# Designing a minibinder against a Clytia hemisphaerica Rho GTPase

The target was a Rho GTPase from Clytia hemisphaerica.

Target sequence: MAESTAEAKEEDEKNIDSLKGKFVIFGGDGSAGKTTMFHYYYKGEIHPNYTPVKYECSLGYKVYTYKKSGKKILIAYDDHEGGGEDWKLCNHYGYELADVVVLCYTIGWRYSFEEIENYWHSFVQKYAPKAAIILCATKIDLRNDQEFIKQLKNEQNDKLVTTLEGKQLADKIGALGFYECSTYNEEGVKEVFEAAAEATMYGKSLHSNKSKCLIL

Starting binder: MEEEVKKYEEFLDEVDELVEKNPDDKDKILEFIRNNKDKIKEGLALKEEIQELAAEVAKSADEEEKEEVDKIYNKAMKQAFKLVFALIFIQKNQ

Predicted complex (target, then binder):
Amino acid sequence: MAESTAEAKEEDEKNIDSLKGKFVIFGGDGSAGKTTMFHYYYKGEIHPNYTPVKYECSLGYKVYTYKKSGKKILIAYDDHEGGGEDWKLCNHYGYELADVVVLCYTIGWRYSFEEIENYWHSFVQKYAPKAAIILCATKIDLRNDQEFIKQLKNEQNDKLVTTLEGKQLADKIGALGFYECSTYNEEGVKEVFEAAAEATMYGKSLHSNKSKCLIL
Amino acid sequence: MEEEVKKYEEFLDEVDELVEKNPDDKDKILEFIRNNKDKIKEGLALKEEIQELAAEVAKSADEEEKEEVDKIYNKAMKQAFKLVFALIFIQKNQ
């Protein structure tokens, strides 16, 4: 039953005590599909019709190997759900612990995009001032959904958030990078998580020195 | 399995109380958590077992059994979040 799991646990136990810890928080509106992104990344699969079930919440740690240095770290990714957690350790130190905050919005709901500038950026500056910011546009498969685009225009007099708008916001908030993804067609999800992991090497310092060099 | 889940609740409650009484004494909190790292590792291993059980039950159980397992799973997930956070807290600050 757990032969490969037991071997992985034994190997992890031998390595964990020597590994530096790194923490990534995913923020932004809940409509952005963060739970599905976590399921894909932790389980290694995405099912197009799969809705997250309670049993598969993705809180765990992983050993990640930095691409350039080959150094290993103990990394955790957390889906911030907007401040409902009452555990005092997390409440008091949780955002301080963040090395990177990935702020997500969906291109299909402009409110989630506006909340990045109107709420989430200030929140990160106040509560996670050492964290680097990565901006992520989700559900980009909607660009090919003409029925959704038509309904959005006709019923809400609105448009999908464009790539240019996203890039401009990323520059405005000083994001280290801007990424686009879709959990529906598995586009860009792995890249977002890997970019966040790589960013933990430098944190905000890399951002302040090289932010204008990063495209995507 | 409920009694095992309750075992780690006491540790997490002690951390909570320590932070409440000593919010600015990070070193004291770190020391307590480090001294209990084995509880963290054991609790996370238990969460993996509960996760496997829940997945098996979801495939073949009726709705009443699924609701009962969901309750145990949700408690375990809250603990797992706290245990992962505690682990990262000490590993980041070493």

All structures and changes in binding described here were predicted, not measured.

## Round 1

The starting binder received V19→M in helix 1 and A54→S in helix 2. Predicted affinity was essentially unchanged, so the start remained the running best. Valine 19 had rested against target K88 and L89, and the longer methionine also reached H92 and Y93. However, binder P23 and I29 lost contacts with Y93, perhaps cancelling the gain. Position 54 made no lasting contact either way.

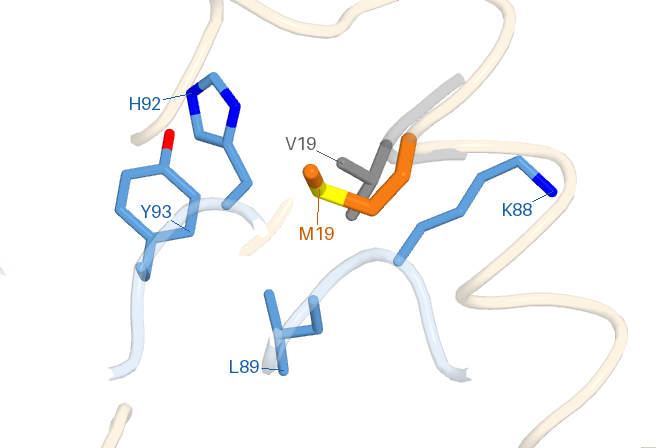
Binder V19→M beside target K88, L89, H92 and Y93, with the old side chain gray, the new one orange and target residues blue. Here and below, any dashes link polar atoms that lie close in one sampled model; the text follows the consensus of the predictions, so the two can differ.

## Round 2

The replacement E20→D in helix 1 left predicted affinity about level and was not kept. Both acids lay against target K88 and formed a salt bridge with it. Lysine is long and flexible, so it could probably accommodate the shorter partner.

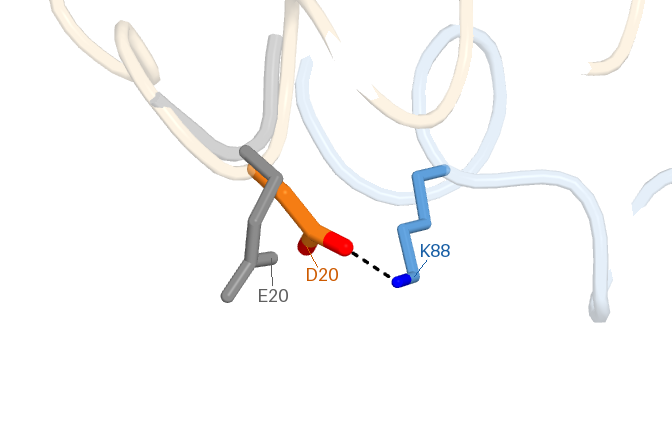
Binder E20→D beside target K88.

## Round 3

K47→Y in helix 2 came with K82→D, F85→Q and Q91→F in helix 3. Predicted affinity was far lower, and the set was dropped. The variant could not be placed reliably on the target.

Binder F85 had sat among target F23, W87, L89, C90, G94 and L97, a largely nonpolar patch that ill suits glutamine. Binder Q91 had hydrogen-bonded to the backbone of target I16 and L19, which a phenylalanine ring cannot do. Binder K82 had touched target W87, while K47 had no stable partner. Several changes could explain the loss.

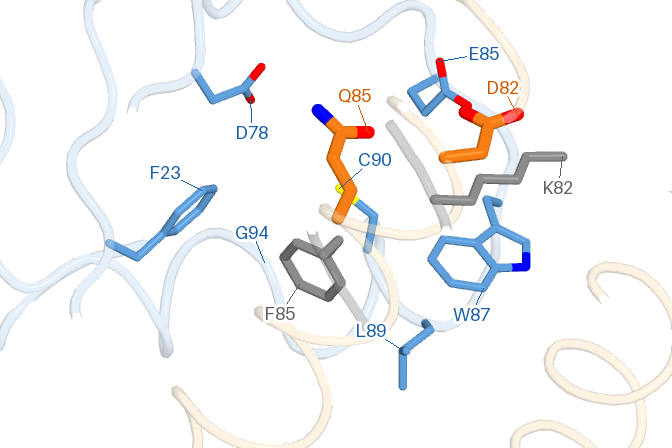
Binder F85→Q and K82→D, overlaid on the earlier design's pose, with target F23, D78, E85, W87, L89, C90 and G94.

## Round 4

Together, D25→I in the loop after helix 1 and M77→W in helix 3 were predicted to destabilize the complex severely, and were discarded. No trustworthy binding mode emerged. Binder D25 had only grazed target Y93, while M77 had leaned on target C57. A rigid tryptophan may have been too bulky there, but the loop replacement could also have mattered.

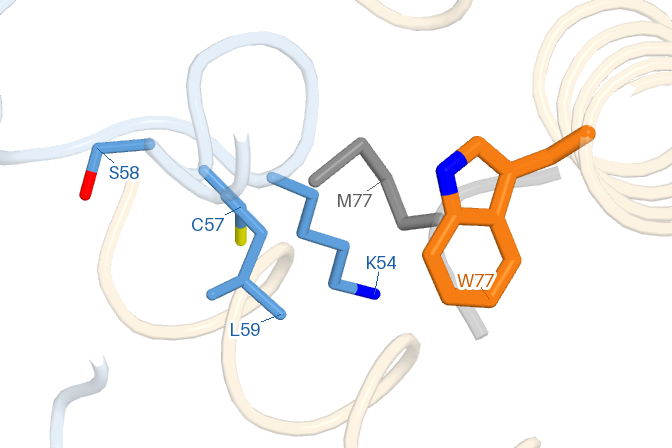
Binder M77→W, overlaid on the earlier design's pose, with target K54, C57, S58 and L59.

## Round 5

With A45→S in helix 2 and Y73→H in helix 3, predicted affinity held steady, and the running best stood. Binder Y73 had brushed target Y55 and C57, and histidine gave up even that. Position 45 had no regular partner before or after, so little interface was at stake.

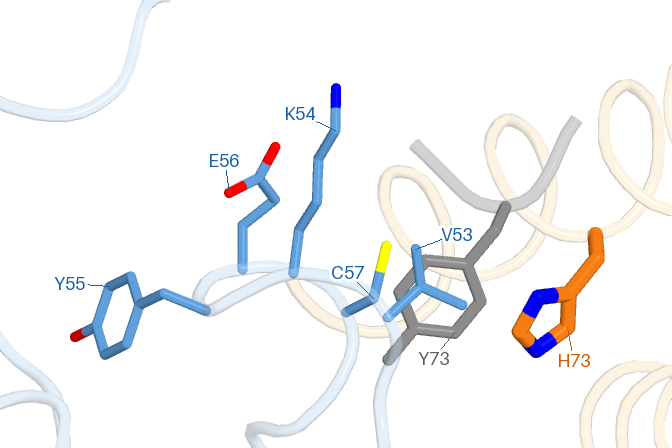
Binder Y73→H near target V53, K54, Y55, E56 and C57.

## Round 6

A58→G in helix 2 was combined with E65→V, K66→Q and Y73→A in helix 3. Predicted affinity fell sharply, and none was kept. The variant's position on the target was uncertain. Of the original residues, only Y73 had touched the target, and lightly, so the contacts do not explain the loss. Glycine and valine both favor helices less than the residues they replaced, and may have loosened the binder's fold.

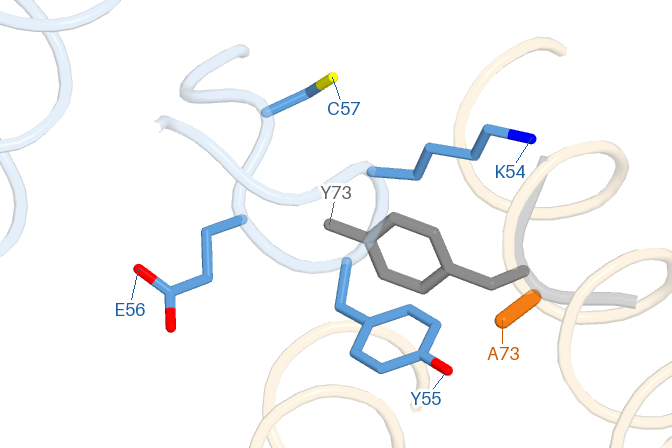
Binder Y73→A, overlaid on the earlier design's pose, with target K54, Y55, E56 and C57.

## Round 7

V19→I in helix 1, with Y73→A, V84→L and K92→R in helix 3, gave a much lower predicted affinity and was set aside.

Binder I19 added a contact with target H92, and A73 settled against target Y55. Binder L84 kept target L59 but traded G60 for Y61. Binder R92 retained the salt bridge to target D99 and hydrogen-bonded to the L97 backbone, but lost K20 and G21. Elsewhere, binder I33 gained target L89, while binder V15 lost L89, D16 slipped from W87, and the bridge from K26 to target E96 broke. Larger side chains may have unseated the binder, though no single replacement could be blamed.

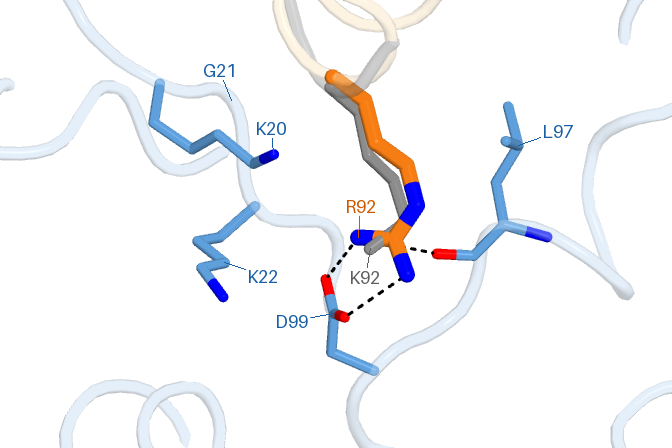
Binder K92→R with target K20, G21, K22, L97 and D99.

## Round 8

The pair P23→W, in the loop after helix 1, and Q91→E, in helix 3, was predicted to destabilize the complex greatly and was not retained. The binder had no dependable placement. The backbone of binder P23 had hydrogen-bonded to target H92 and Y93, and proline's rigidity may have supported that geometry. Unlike glutamine, glutamate cannot donate side-chain hydrogen bonds to the backbone of target I16 and L19, and it would put a negative charge near target D17.

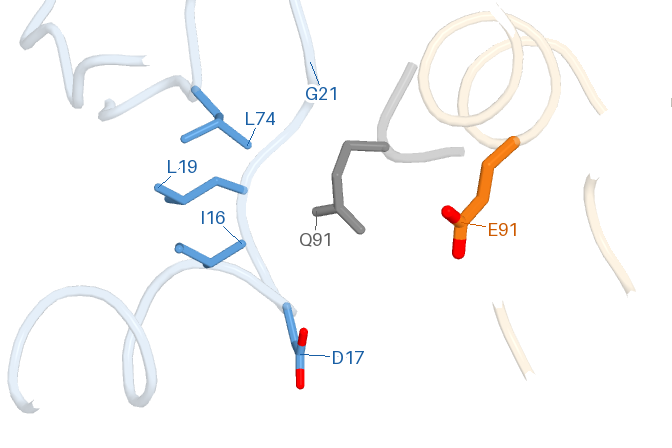
Binder Q91→E, overlaid on the earlier design's pose, with target I16, D17, L19, G21 and L74.

## Round 9

After E52→Q in helix 2 and F89→I in helix 3, predicted affinity was lower, so the running best was unchanged. Position 52 stayed clear of the target. Binder F89 had spanned target L89, Y93 and L97, whereas isoleucine reached only the leucines. Binder I88 also lost target F23, although K92 gained a hydrogen bond to the target's L97 backbone. Losing the aromatic contact with Y93 was the likelier cause.

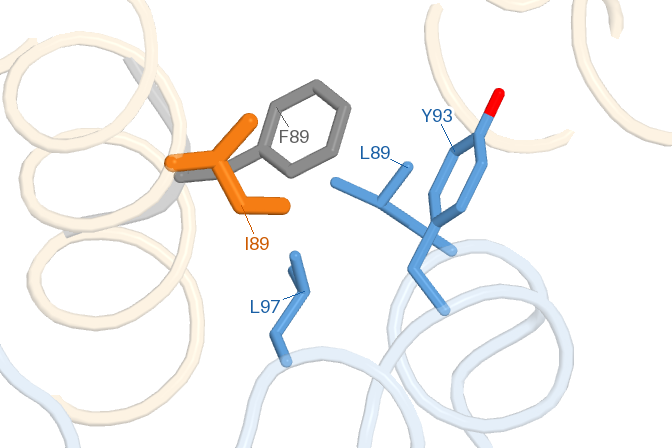
Binder F89→I with target L89, Y93 and L97.

## Round 10

The replacement V84→A in helix 3 was predicted to stabilize the complex, and this variant became the running best. Valine had pressed against target L59 and G60. With alanine, the binder shifted and position 84 met target Y61 instead.

Binder V19 gained target H92, K41 gained D17, and L44 gained I16. In exchange, binder V15, F81 and I88 lost target W87, C90 and F23, respectively. Trimming a branched side chain probably let the helices settle better against the target, which would also fit the poor result with leucine in round 7.

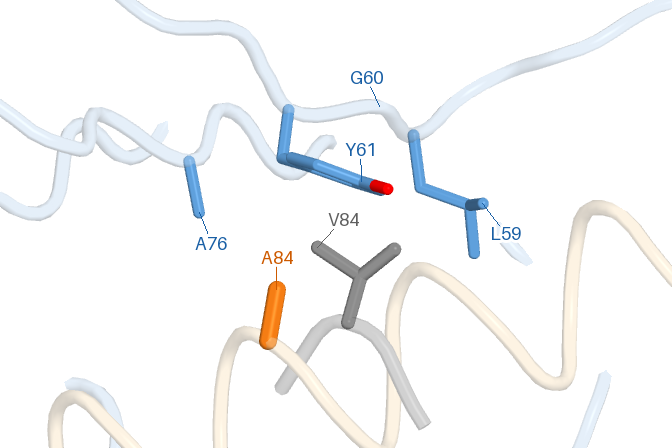
Binder V84→A with target L59, G60, Y61 and A76.

## Round 11

A55→E in helix 2 lowered predicted affinity steeply and was dropped. Alanine had fitted against target H47, whereas glutamate formed a salt bridge with target K43. Binder V15 regained target W87, but binder V69 lost target Y50, and D70 lost both P52 and its hydrogen bond to the V53 backbone. The larger, charged residue apparently disturbed the fit against this target loop, costing more than the salt bridge returned.

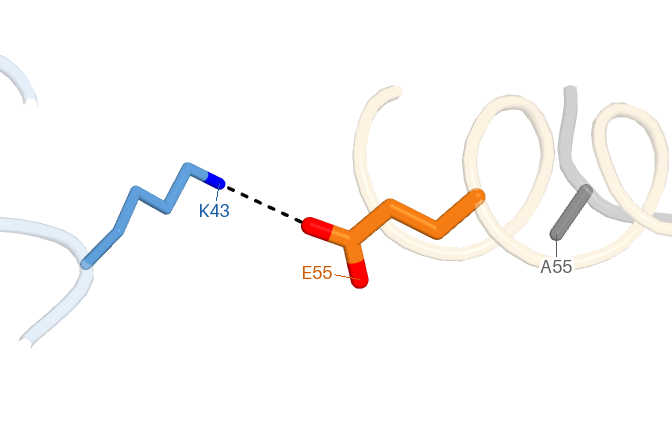
Binder A55→E with target K43, the old binder overlaid on the new pose.

## Round 12

Combining Q51→K in helix 2 with F85→L in helix 3 was predicted to destabilize the complex heavily, and the running best stayed. The variant's placement was unreliable. Binder Q51 had hydrogen-bonded to the backbone of target E45, and F85 had filled the patch formed by target F23, L89, C90, G94 and L97. Leucine is nonpolar but smaller than phenylalanine and not flat, so it may have filled that space poorly.

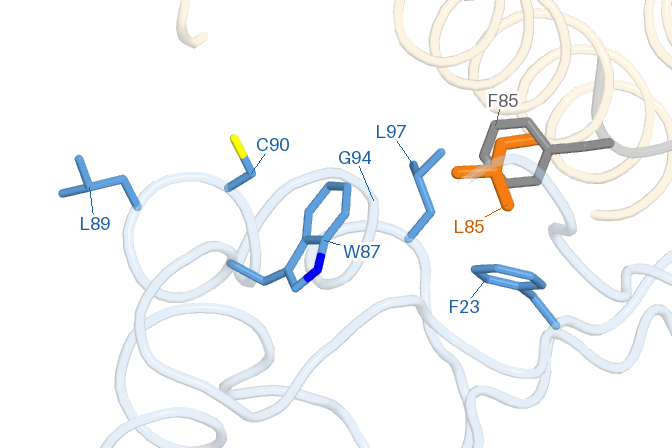
Binder F85→L with target F23, W87, L89, C90, G94 and L97.

## Round 13

With K47→D in helix 2 and M77→Q in helix 3, predicted affinity was higher, and both joined the running best. Binder K47 had rested on target Y61, and aspartate now hydrogen-bonded to it. Binder M77 had by then no lasting contact, while glutamine lightly touched target Y42, H47, Y55, C57 and L59.

Binder Y73 also gained a hydrogen bond to target H47, and N74 reached C57, although A55 lost H47 and Q91 lost its bond to the L19 backbone. Polar groups seemed to suit this tyrosine-rich surface, but the two replacements could not be separated.

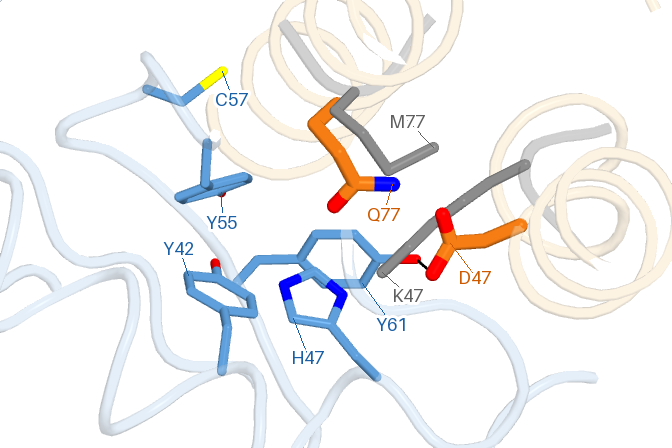
Binder M77→Q and K47→D with target Y42, H47, Y55, C57 and Y61.

## Round 14

E52→H in helix 2 accompanied Y73→S, N74→F and A80→M in helix 3. The set was predicted to destabilize the complex and was not kept.

Binder Y73 had hydrogen-bonded to target H47 and touched Y50, P52 and Y55, but serine kept only Y50. Binder N74 had hydrogen-bonded to the backbone of target K54 and E56, whereas phenylalanine merely lay against Y55 and E56. Position 80 still met target Y61, and 52 remained free. Binder K37 also lost its salt bridge to target D17. The weakened hold around the target's loop plausibly explained the decline.

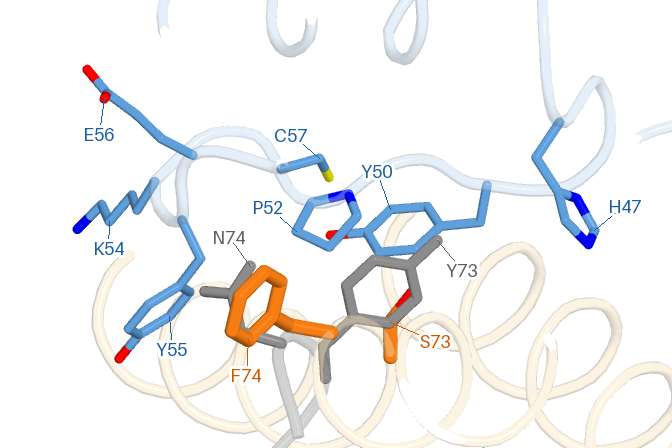
Binder N74→F and Y73→S with target H47, Y50, P52, K54, Y55, E56 and C57.

## Round 15

On its own, D16→N in helix 1 made no clear difference to predicted affinity and was not adopted. Both residues lay against target W87 and K88 and hydrogen-bonded to the K88 backbone. Asparagine exchanged a bond to W87 for one to the target's D86 backbone. Binder Q77 gained a bond to the target's L59 backbone, while losses included the salt bridge from binder E67 to target K54. The trades appeared to balance.

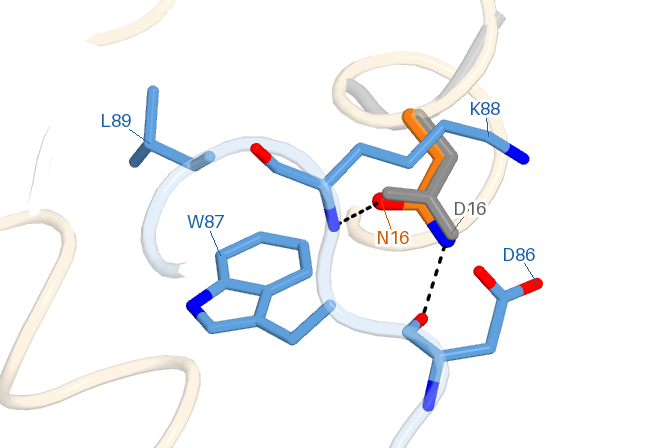
Binder D16→N with target D86, W87, K88 and L89.

## Round 16

L44→I and E48→D in helix 2, with D70→V and Q77→G in helix 3, reduced predicted affinity and were discarded. Binder position 44 kept target I16 and Y61, and 48 stayed near the like charge of target E13. Binder D70 had touched target P52 and hydrogen-bonded to Y50 and the backbone of V53 and K54, but valine only touched Y55. Binder G77 merely skimmed target L59. Losing aspartate's hydrogen bonds was a likely cause, though glycine may also have weakened the helix.

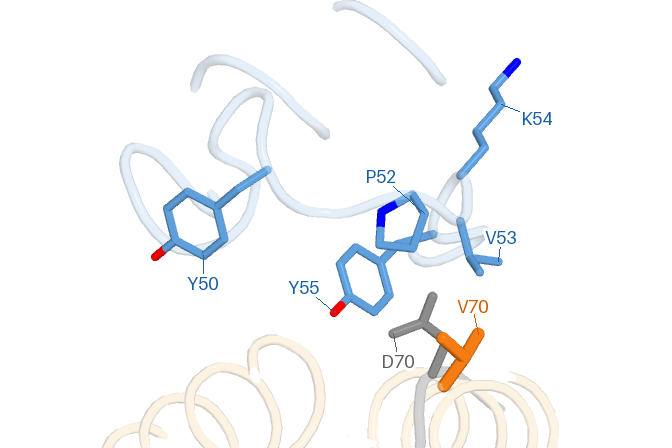
Binder D70→V with target Y50, P52, V53, K54 and Y55.

## Round 17

L12→F and D16→N in helix 1 were combined with Q51→K in helix 2 and A80→G in helix 3. Predicted affinity rose, making this the running best.

Binder F12 met target W87 as leucine had, now with an aromatic ring, and N16 repeated its bonds from round 15. Binder K51 left target H47 and grazed I46 and Y61, while G80 eased away from Y61. Binder E48 gained a hydrogen bond to target Y61, E20 a salt bridge to K88, and A84 a contact with L74, though binder A55 and L87 lost target N49 and I16.

Since D16→N alone had been neutral, the gain probably needed the other replacements. Lysine's acceptance at 51 also pointed to F85→L as the likelier problem in round 12, although the surrounding sequence differed.

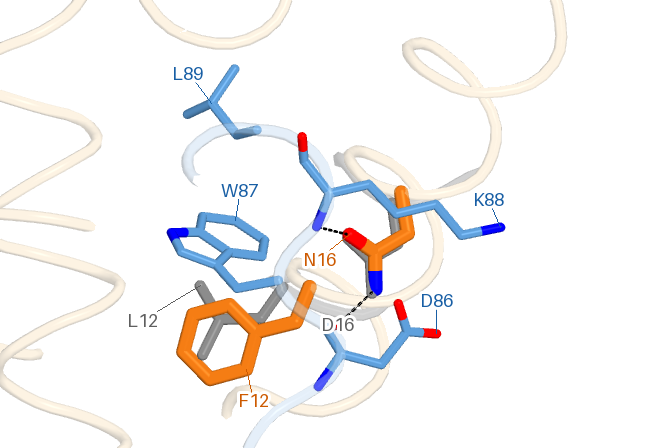
Binder D16→N and L12→F with target D86, W87, K88 and L89.

## The resulting design

The round 17 design was the best overall, carrying L12→F, D16→N, K47→D, Q51→K, M77→Q, A80→G and V84→A. Its predicted affinity was far higher than the starting binder's, and its interface was modelled with confidence.

Final binder: MEEEVKKYEEFFDEVNELVEKNPDDKDKILEFIRNNKDKIKEGLALDEEIKELAAEVAKSADEEEKEEVDKIYNKAQKQGFKLAFALIFIQKNQ

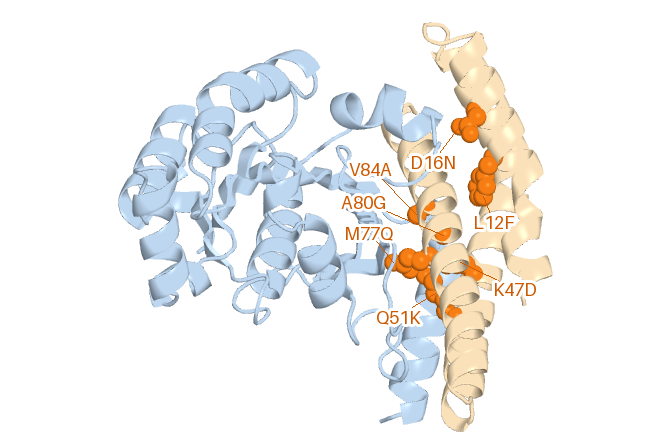
The whole final complex, with the target pale blue, the binder pale orange and side chains differing from the start as orange spheres.

## What this target wants from a binder

The predictions favored an aromatic core on helix 3, with binder F81, F85 and F89 covering the surface around target F23, L59, L89, C90, Y93 and L97. Nearby they favored small residues facing target Y61: alanine at 84, the only isolated gain, and alanine or glycine at 80.

Around the core, the favored designs used polar side chains for hydrogen bonds. Binder D70 and N74 held the target backbone at V53, K54 and E56, Q91 held it at L19 and G21, and D47 and E48 engaged target Y61. Binder K26, K78, K82 and K92 paired with target E96, E85 and D99. On helix 1, nonpolar residues at 12, 15 and 19 covered target W87 and L89, and either acid at 20 suited target K88.

The clearest thing to avoid was glutamate in place of binder A55, despite its new salt bridge. With less certainty, because the replacements came in groups, the predictions also disfavored shrinking F85 or F89, adding bulk at 77 or 84, cutting Y73 down to a small residue, and removing the hydrogen-bonding side chains at 70, 74 or 91.